The surface this binder covers on recombination endonuclease VII, from Actinomycetes, is mostly loop, with a short helix and a strand alongside. It mixes positively charged arginines with aromatic rings and prolines. The binder is a helical miniprotein of 94 residues.

Target sequence: MTTLTDIPTGLARRFYDPTGTRYRFPTYPYRSAPAGLATRRQLRAAGLRPAGHDPVAQILWRRGKRVAYLYRIDLAAPKRVATPAQREAIAKALRARRICRVCGLVQTYYIPRRYGCCLDCHGGH

Starting binder: GPSEEERENRQVLRDFEAVMEENPELFARMLRAAGVTREQMMQLLEIMIRDPESPEFERLRARLGVSEADFDAILRELYRLAHERAEREARRAQ

Co-folded model of the target and the binder:
Amino acid sequence: MTTLTDIPTGLARRFYDPTGTRYRFPTYPYRSAPAGLATRRQLRAAGLRPAGHDPVAQILWRRGKRVAYLYRIDLAAPKRVATPAQREAIAKALRARRICRVCGLVQTYYIPRRYGCCLDCHGGH
Amino acid sequence: GPSEEERENRQVLRDFEAVMEENPELFARMLRAAGVTREQMMQLLEIMIRDPESPEFERLRARLGVSEADFDAILRELYRLAHERAEREARRAQ
């Protein structure tokens, strides 16, 4: 029977590595991340975004097959909310991307940049 | 394989028990604040360690009235102290 004192490597294999010595990045098991850090999903649920800041740690689980990056909450920014004018401008731009320059018809898909025309105009050739 | 993972899970749980025994006043305060007995905490830990995404864990936690914040605080302390304990043992073995 292994004594409780024989499991220093067991914790590292369980992804508890706050200094990043084993995984080369501060690493925590599922649910064990320190206060003040959040995953992108957790930030999104709180109405926040990483705002261009890099993650500072990670969560690993399921034998390392699953990873979630951790961001400082105090560096996060509120989500951007598109105004009605911004939504209208986006819709207009997206519609323009569906207009074939050859036939002038609005397609249900974006005009392939490679062809410069809709599939009907290109495939007819 | 699965049997090695099961042995590792059991060892982590034994390490947590040893940490609680070595720090009885700390964990008595934390368990009291969480409104949970040591036995109930170990039940929660066993489920979570075996399957971190388990709906069974969330159902038991809710039934026992343990907040996510209180459970996570205890889990963080268990990992921190088990890590310190393991480092002491590694130094003695050198």

Every structure and outcome here is a computed prediction, not a laboratory measurement. Replacements are always in the binder, and target residues are labelled as such.

## Variant 1

The replacements are R to T at position 14, A to V at position 18 and R to G at position 76. The predicted effect is detrimental, and no reliable pose emerges.

Only R76 has steady contacts to lose: it lies against target S32, A33 and P34 and hydrogen-bonds to the A33 backbone. Glycine removes that side chain and tends to destabilize helices, making it the likeliest cause.

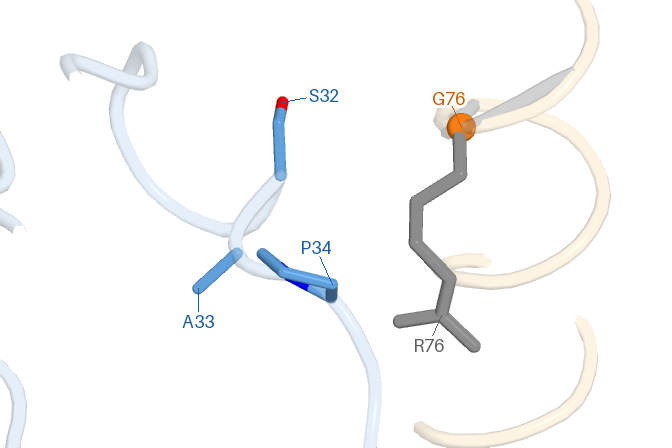
R to G at position 76, overlaid on the earlier pose near target S32, A33 and P34, with the old side chain gray, the new orange and the target blue. Each close-up shows one of several predicted models, with close polar atoms joined by dashes; the description keeps to bonds found in a majority of the models.

## Variant 2

With V to E at position 12, predicted binding is steady. Valine's packing against target R14 gives way to a salt bridge, and the pose shifts. The charge pair may simply compensate for the packing, and V12 stays.

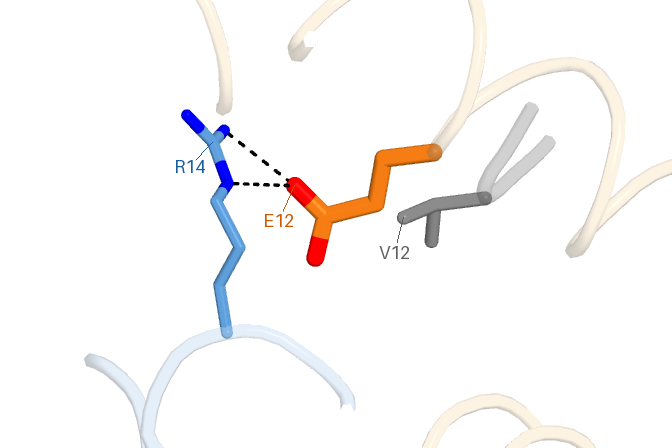
V to E at position 12, beside target R14.

## Variant 3

Under D to Y at position 15 and Y to M at position 79, predicted affinity goes down, with no dependable pose. D15 has no steady contact, whereas Y79 rests against target L11, Y16, P29 and S32. A flexible methionine probably substitutes poorly for that broad ring, though the other replacement may contribute.

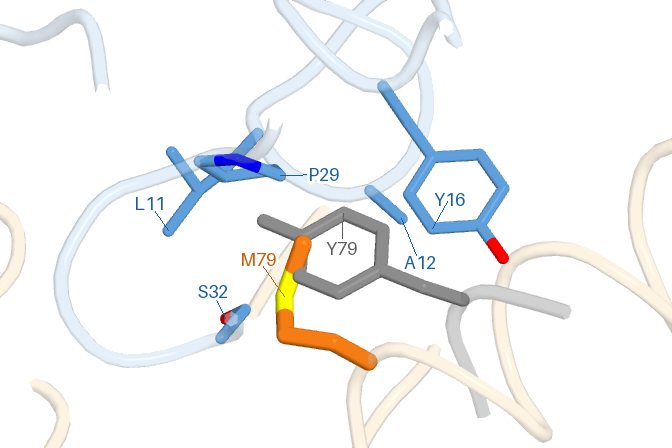
Y to M at position 79, with target L11, Y16, P29 and S32.

## Variant 4

The binder takes E to N at position 5, and the predicted outcome is essentially no change. Glutamate only grazes target R14 and R63. Asparagine hydrogen-bonds to target R14, as does the backbone of binder I49, but these bonds bring no clear benefit and E5 stays.

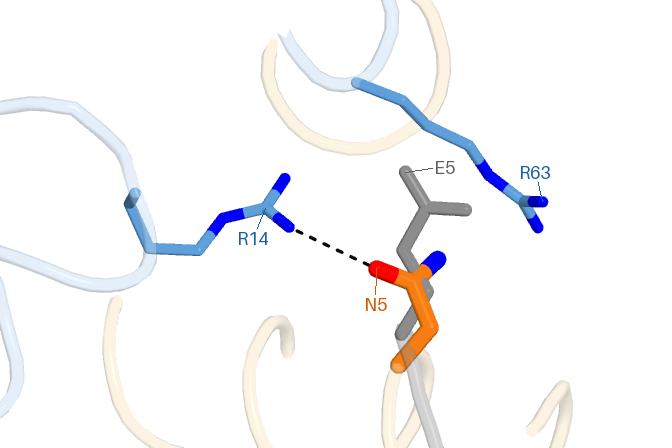
E to N at position 5, near target R14 and R63.

## Variant 5

After P to M at position 52, E to Y at position 58 and A to T at position 86, the binder is predicted to hold on more loosely than the running best.

The pose becomes uncertain. In the running best, P52 sits against target Y30, E58 forms a salt bridge with target R31, and A86 brushes target I7. Losing the charge pair is one plausible cost.

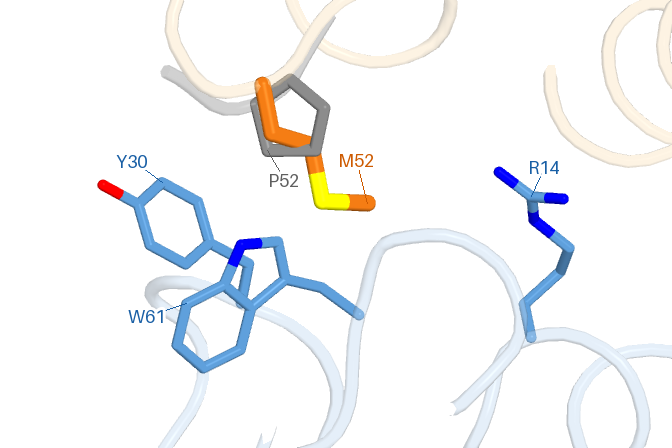
P to M at position 52, with target R14, Y30 and W61.

## Variant 6

Combining V to L at position 12 with D to N at position 72 is predicted to be beneficial, and this becomes the running best.

Leucine packs against target R14 as valine did. N72 keeps aspartate's packing on target R31 but gives up its salt bridge. Binder E68 now forms one instead, F71 joins the packing, and binder R61 no longer holds a like charge nearby, although Y79 loses target L11. A better arrangement around target R31 may explain the gain, but neither replacement is tested alone.

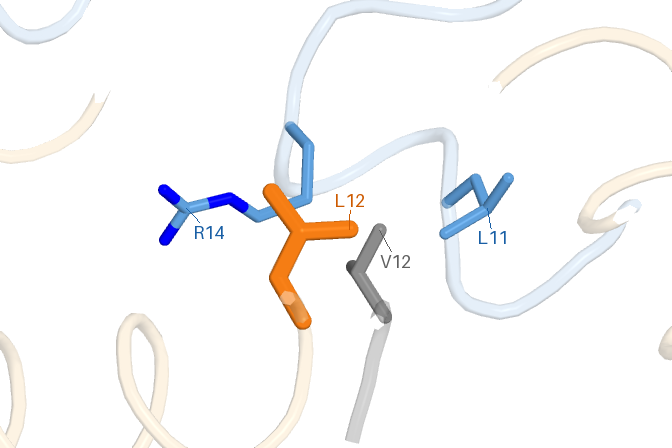
V to L at position 12, with target L11 and R14.

## Variant 7

With F to W at position 71, predicted binding worsens. Phenylalanine lies against target R31, while tryptophan hardly reaches it. The E68 salt bridge to that arginine also goes, despite a new backbone hydrogen bond between binder E8 and target R14. The larger ring seems to fit this spot poorly.

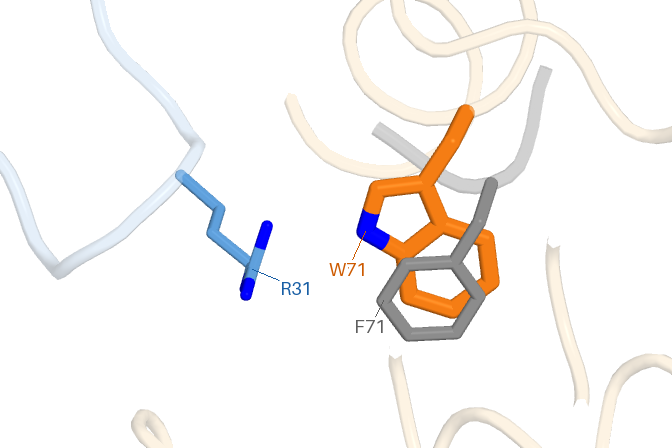
F to W at position 71, beside target R31.

## Variant 8

Under L to E at position 12, P to L at position 52 and F to Y at position 57, predicted affinity drops sharply.

Locally, little looks amiss. E12 adds a salt bridge to target R14, L52 reaches target W61 as well as Y30, and Y57 keeps the packing on target R31. The pose shifts and A86 leaves target T9, but the contacts do not explain so large a loss.

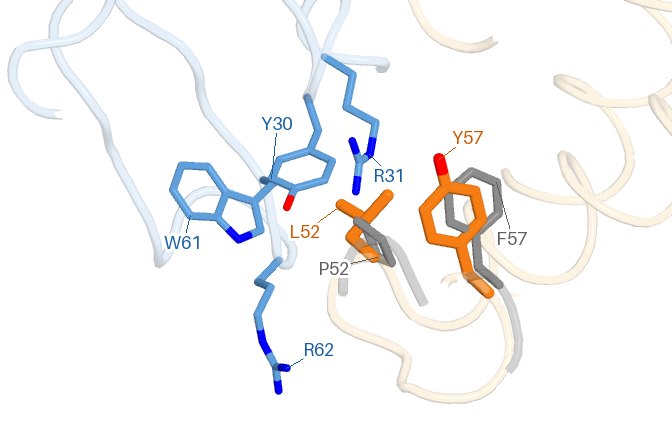
P to L at position 52 and F to Y at position 57, with target Y30, R31, W61 and R62.

## Variant 9

The changes are P to D at position 52, R to D at position 76 and A to W at position 90. The predicted outcome is a steep decline, without a credible pose.

All three original residues touch the target, at Y30, S32 and I7 respectively. Reversing the charge at 76 or crowding position 90 could each be costly.

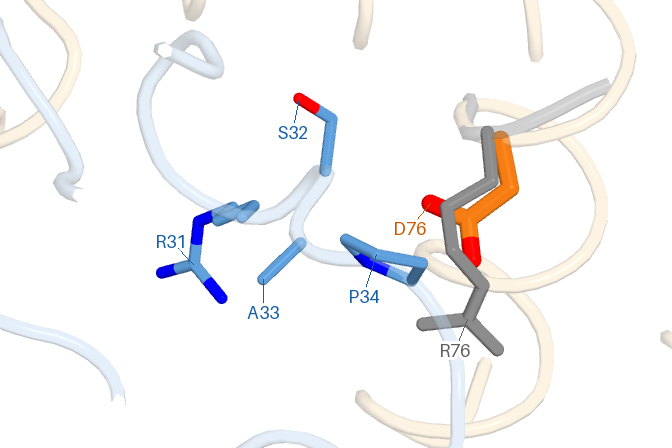
R to D at position 76, overlaid on the earlier pose by target R31, S32, A33 and P34.

## Variant 10

After P to I at position 52 and H to T at position 83, the modelled grip is far looser than that of the running best.

Isoleucine adds target W61 to proline's contact with Y30, and threonine still meets target Y16. However, the pose shifts, N9 loses its hydrogen bond to target R14, and E53 and F71 stop packing on target W61 and R31. The damage may come from this wider movement.

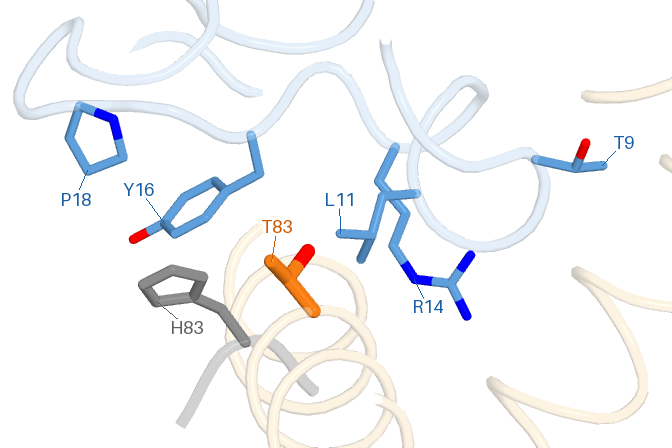
H to T at position 83, with target T9, Y16 and P18.

## Variant 11

Replacing E with Q at position 87 is predicted to be beneficial, giving a new running best.

Glutamate only skims target I7 and T9. Glutamine settles against target D6 and I7 and hydrogen-bonds to the I7 backbone, while binder H83 gains a hydrogen bond to target D6. The neutral amide can donate hydrogen bonds and probably avoids repulsion from that aspartate.

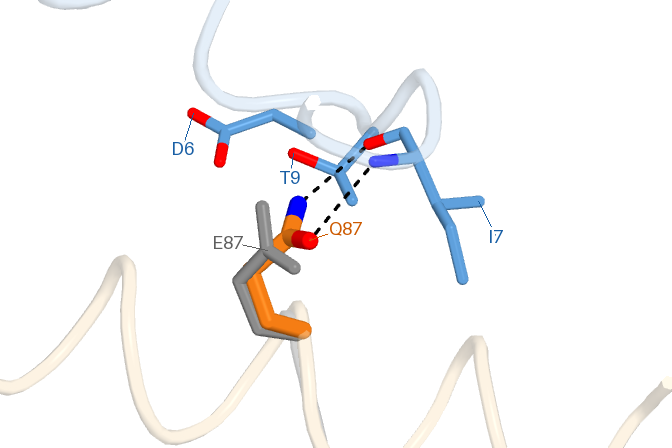
E to Q at position 87, with target D6, I7 and T9.

## Variant 12

With L to Q at position 12, A to R at position 62 and E to L at position 89, predicted binding is much worse.

Position 12 makes only glancing contact before and after, and the other two make no steady contact. Yet the pose moves, parting L75 from target S32 and H83 from target D6 and P18. The effect appears indirect.

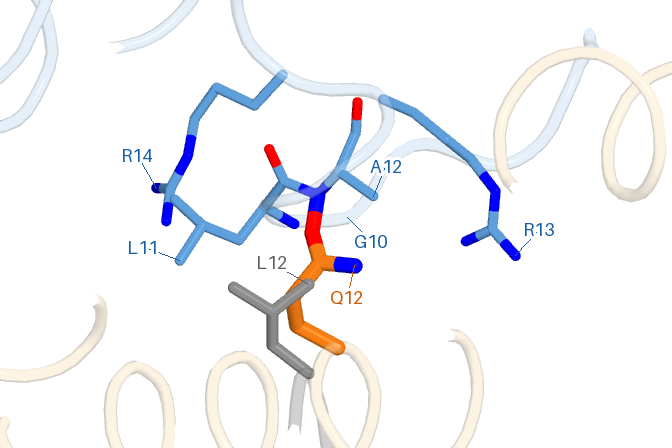
L to Q at position 12, near target L11, A12, R13 and R14.

## Variant 13

Under N to D at position 9 and E to M at position 68, expected affinity falls steeply.

Position 9 trades a hydrogen bond to target R14 for a salt bridge. Position 68 trades its salt bridge to target R31 for packing, and M48 and F71 lose contact with that arginine. This suggests E68 helps organize the site, though D9 may share the blame.

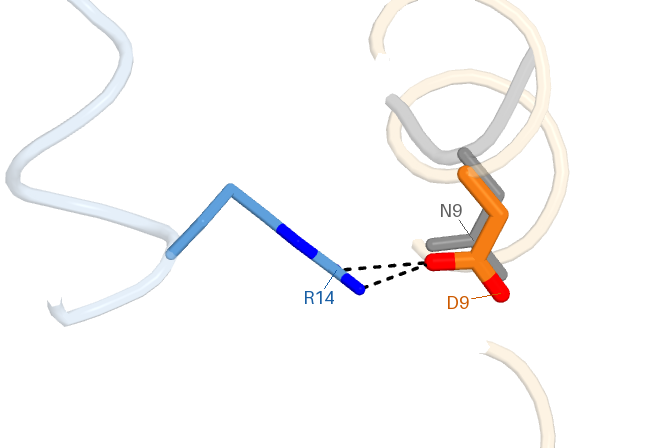
N to D at position 9, beside target R14.

## Variant 14

The binder takes M to I at position 41, with no real change in predicted binding. Neither hydrophobic side chain makes steady contact with the target, and M41 stays.

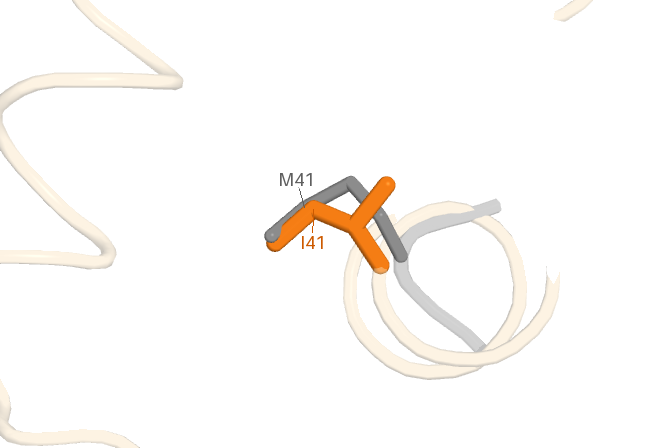
M to I at position 41, with no target residue close enough to draw.

## Variant 15

After E to P at position 5, E to R at position 68 and Y to I at position 79, the binder is predicted to hold on far more loosely, with no trustworthy pose.

The replacements remove the acids paired with target R63 and R31, and the ring against target Y16, P29 and S32. Arginine at 68 could also repel target R31.

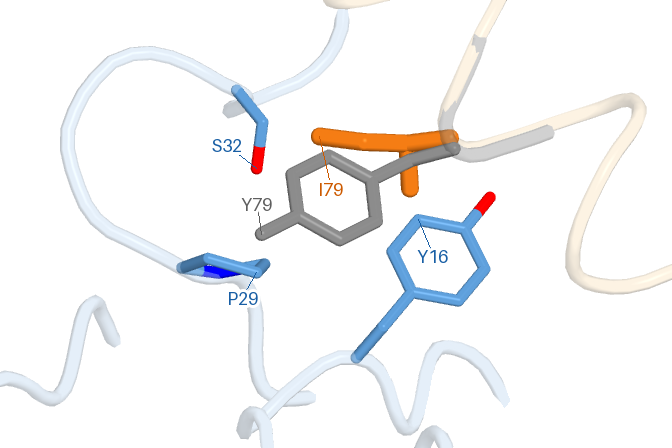
Y to I at position 79, overlaid on the earlier pose with target Y16, P29 and S32.

## Variant 16

Together, E to D at position 21, P to E at position 52 and A to R at position 62 are predicted to be beneficial, and all are carried forward.

Positions 21 and 62 have no steady contacts. E52 packs against target Y30 and W61, as proline does in the preceding best. Binder R91 gains a hydrogen bond to the target T5 backbone, while M48 leaves target R31. Glutamate's charge may suit this arginine-rich neighborhood, but no replacement can be credited alone.

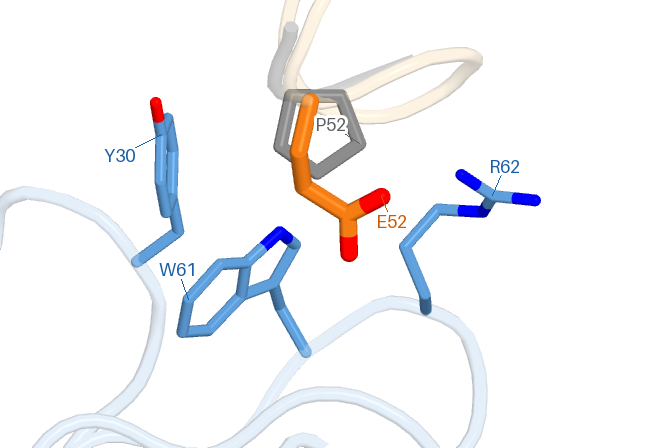
P to E at position 52, with target Y30, W61 and R62.

## Variant 17

With E to K at position 8, E to D at position 52 and E to Y at position 58, predicted binding worsens greatly.

K8 puts a like charge beside target R13 in place of a salt bridge. Y58 loses the bridge to target R31, and the shorter D52 only brushes target Y30 and W61. The pose shifts, and all three losses plausibly contribute.

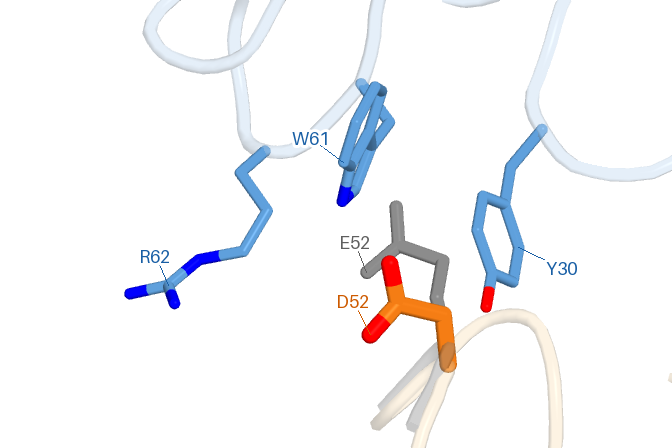
E to D at position 52, with the old binder overlaid on the new pose near target Y30, W61 and R62.

## Variant 18

Under E to W at position 52 and R to V at position 80, predicted affinity goes down sharply. Tryptophan keeps target Y30 but loses W61 and carries no charge. Position 80 grazes target Y16 either way, so position 52 is the likelier cause, though valine may also weaken the helix.

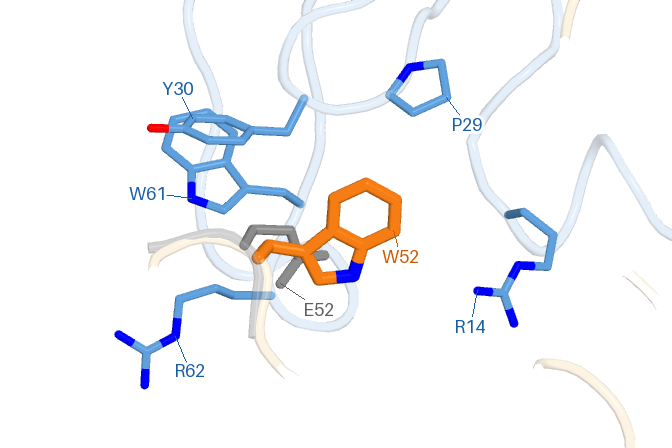
E to W at position 52, with target Y30, W61 and R62.

## What this target wants

The overall best is variant 16, which carries L12, D21, E52, R62, N72 and Q87. It has a confidently modelled interface and is predicted to bind far better than the start.

Final binder: GPSEEERENRQLLRDFEAVMDENPELFARMLRAAGVTREQMMQLLEIMIRDEESPEFERLRRRLGVSEADFNAILRELYRLAHERAQREARRAQ

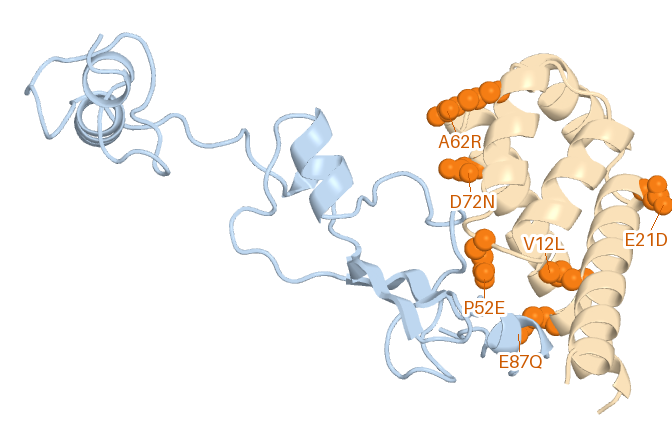
The final complex, with the target pale blue, the binder pale orange and side chains that differ from the start as orange spheres.

The predictions favor surrounding target R31 with acids at binder positions 58 and 68, packing from F57, F71 and L75, and a hydrogen-bonding amide at 72. Binder E5, E8 and E53 pair with target R63, R13 and R62, while N9 hydrogen-bonds to target R14 and E52 lies against target Y30 and W61.

Along the binder's last helix, they favor a long arginine at 76 against target S32 to P34, rings at 79 and 83 against target Y16, and a neutral amide at 87 beside target D6 and I7. Support is most direct for F71 and Q87, where single replacements isolate the effect.

The predictions argue against tryptophan at 71 and, less directly, against positive charges facing target arginines, removing the acids around target R31, or large hydrophobic residues at 52. An added salt bridge or hydrogen bond to target R14 brings no predicted gain on its own.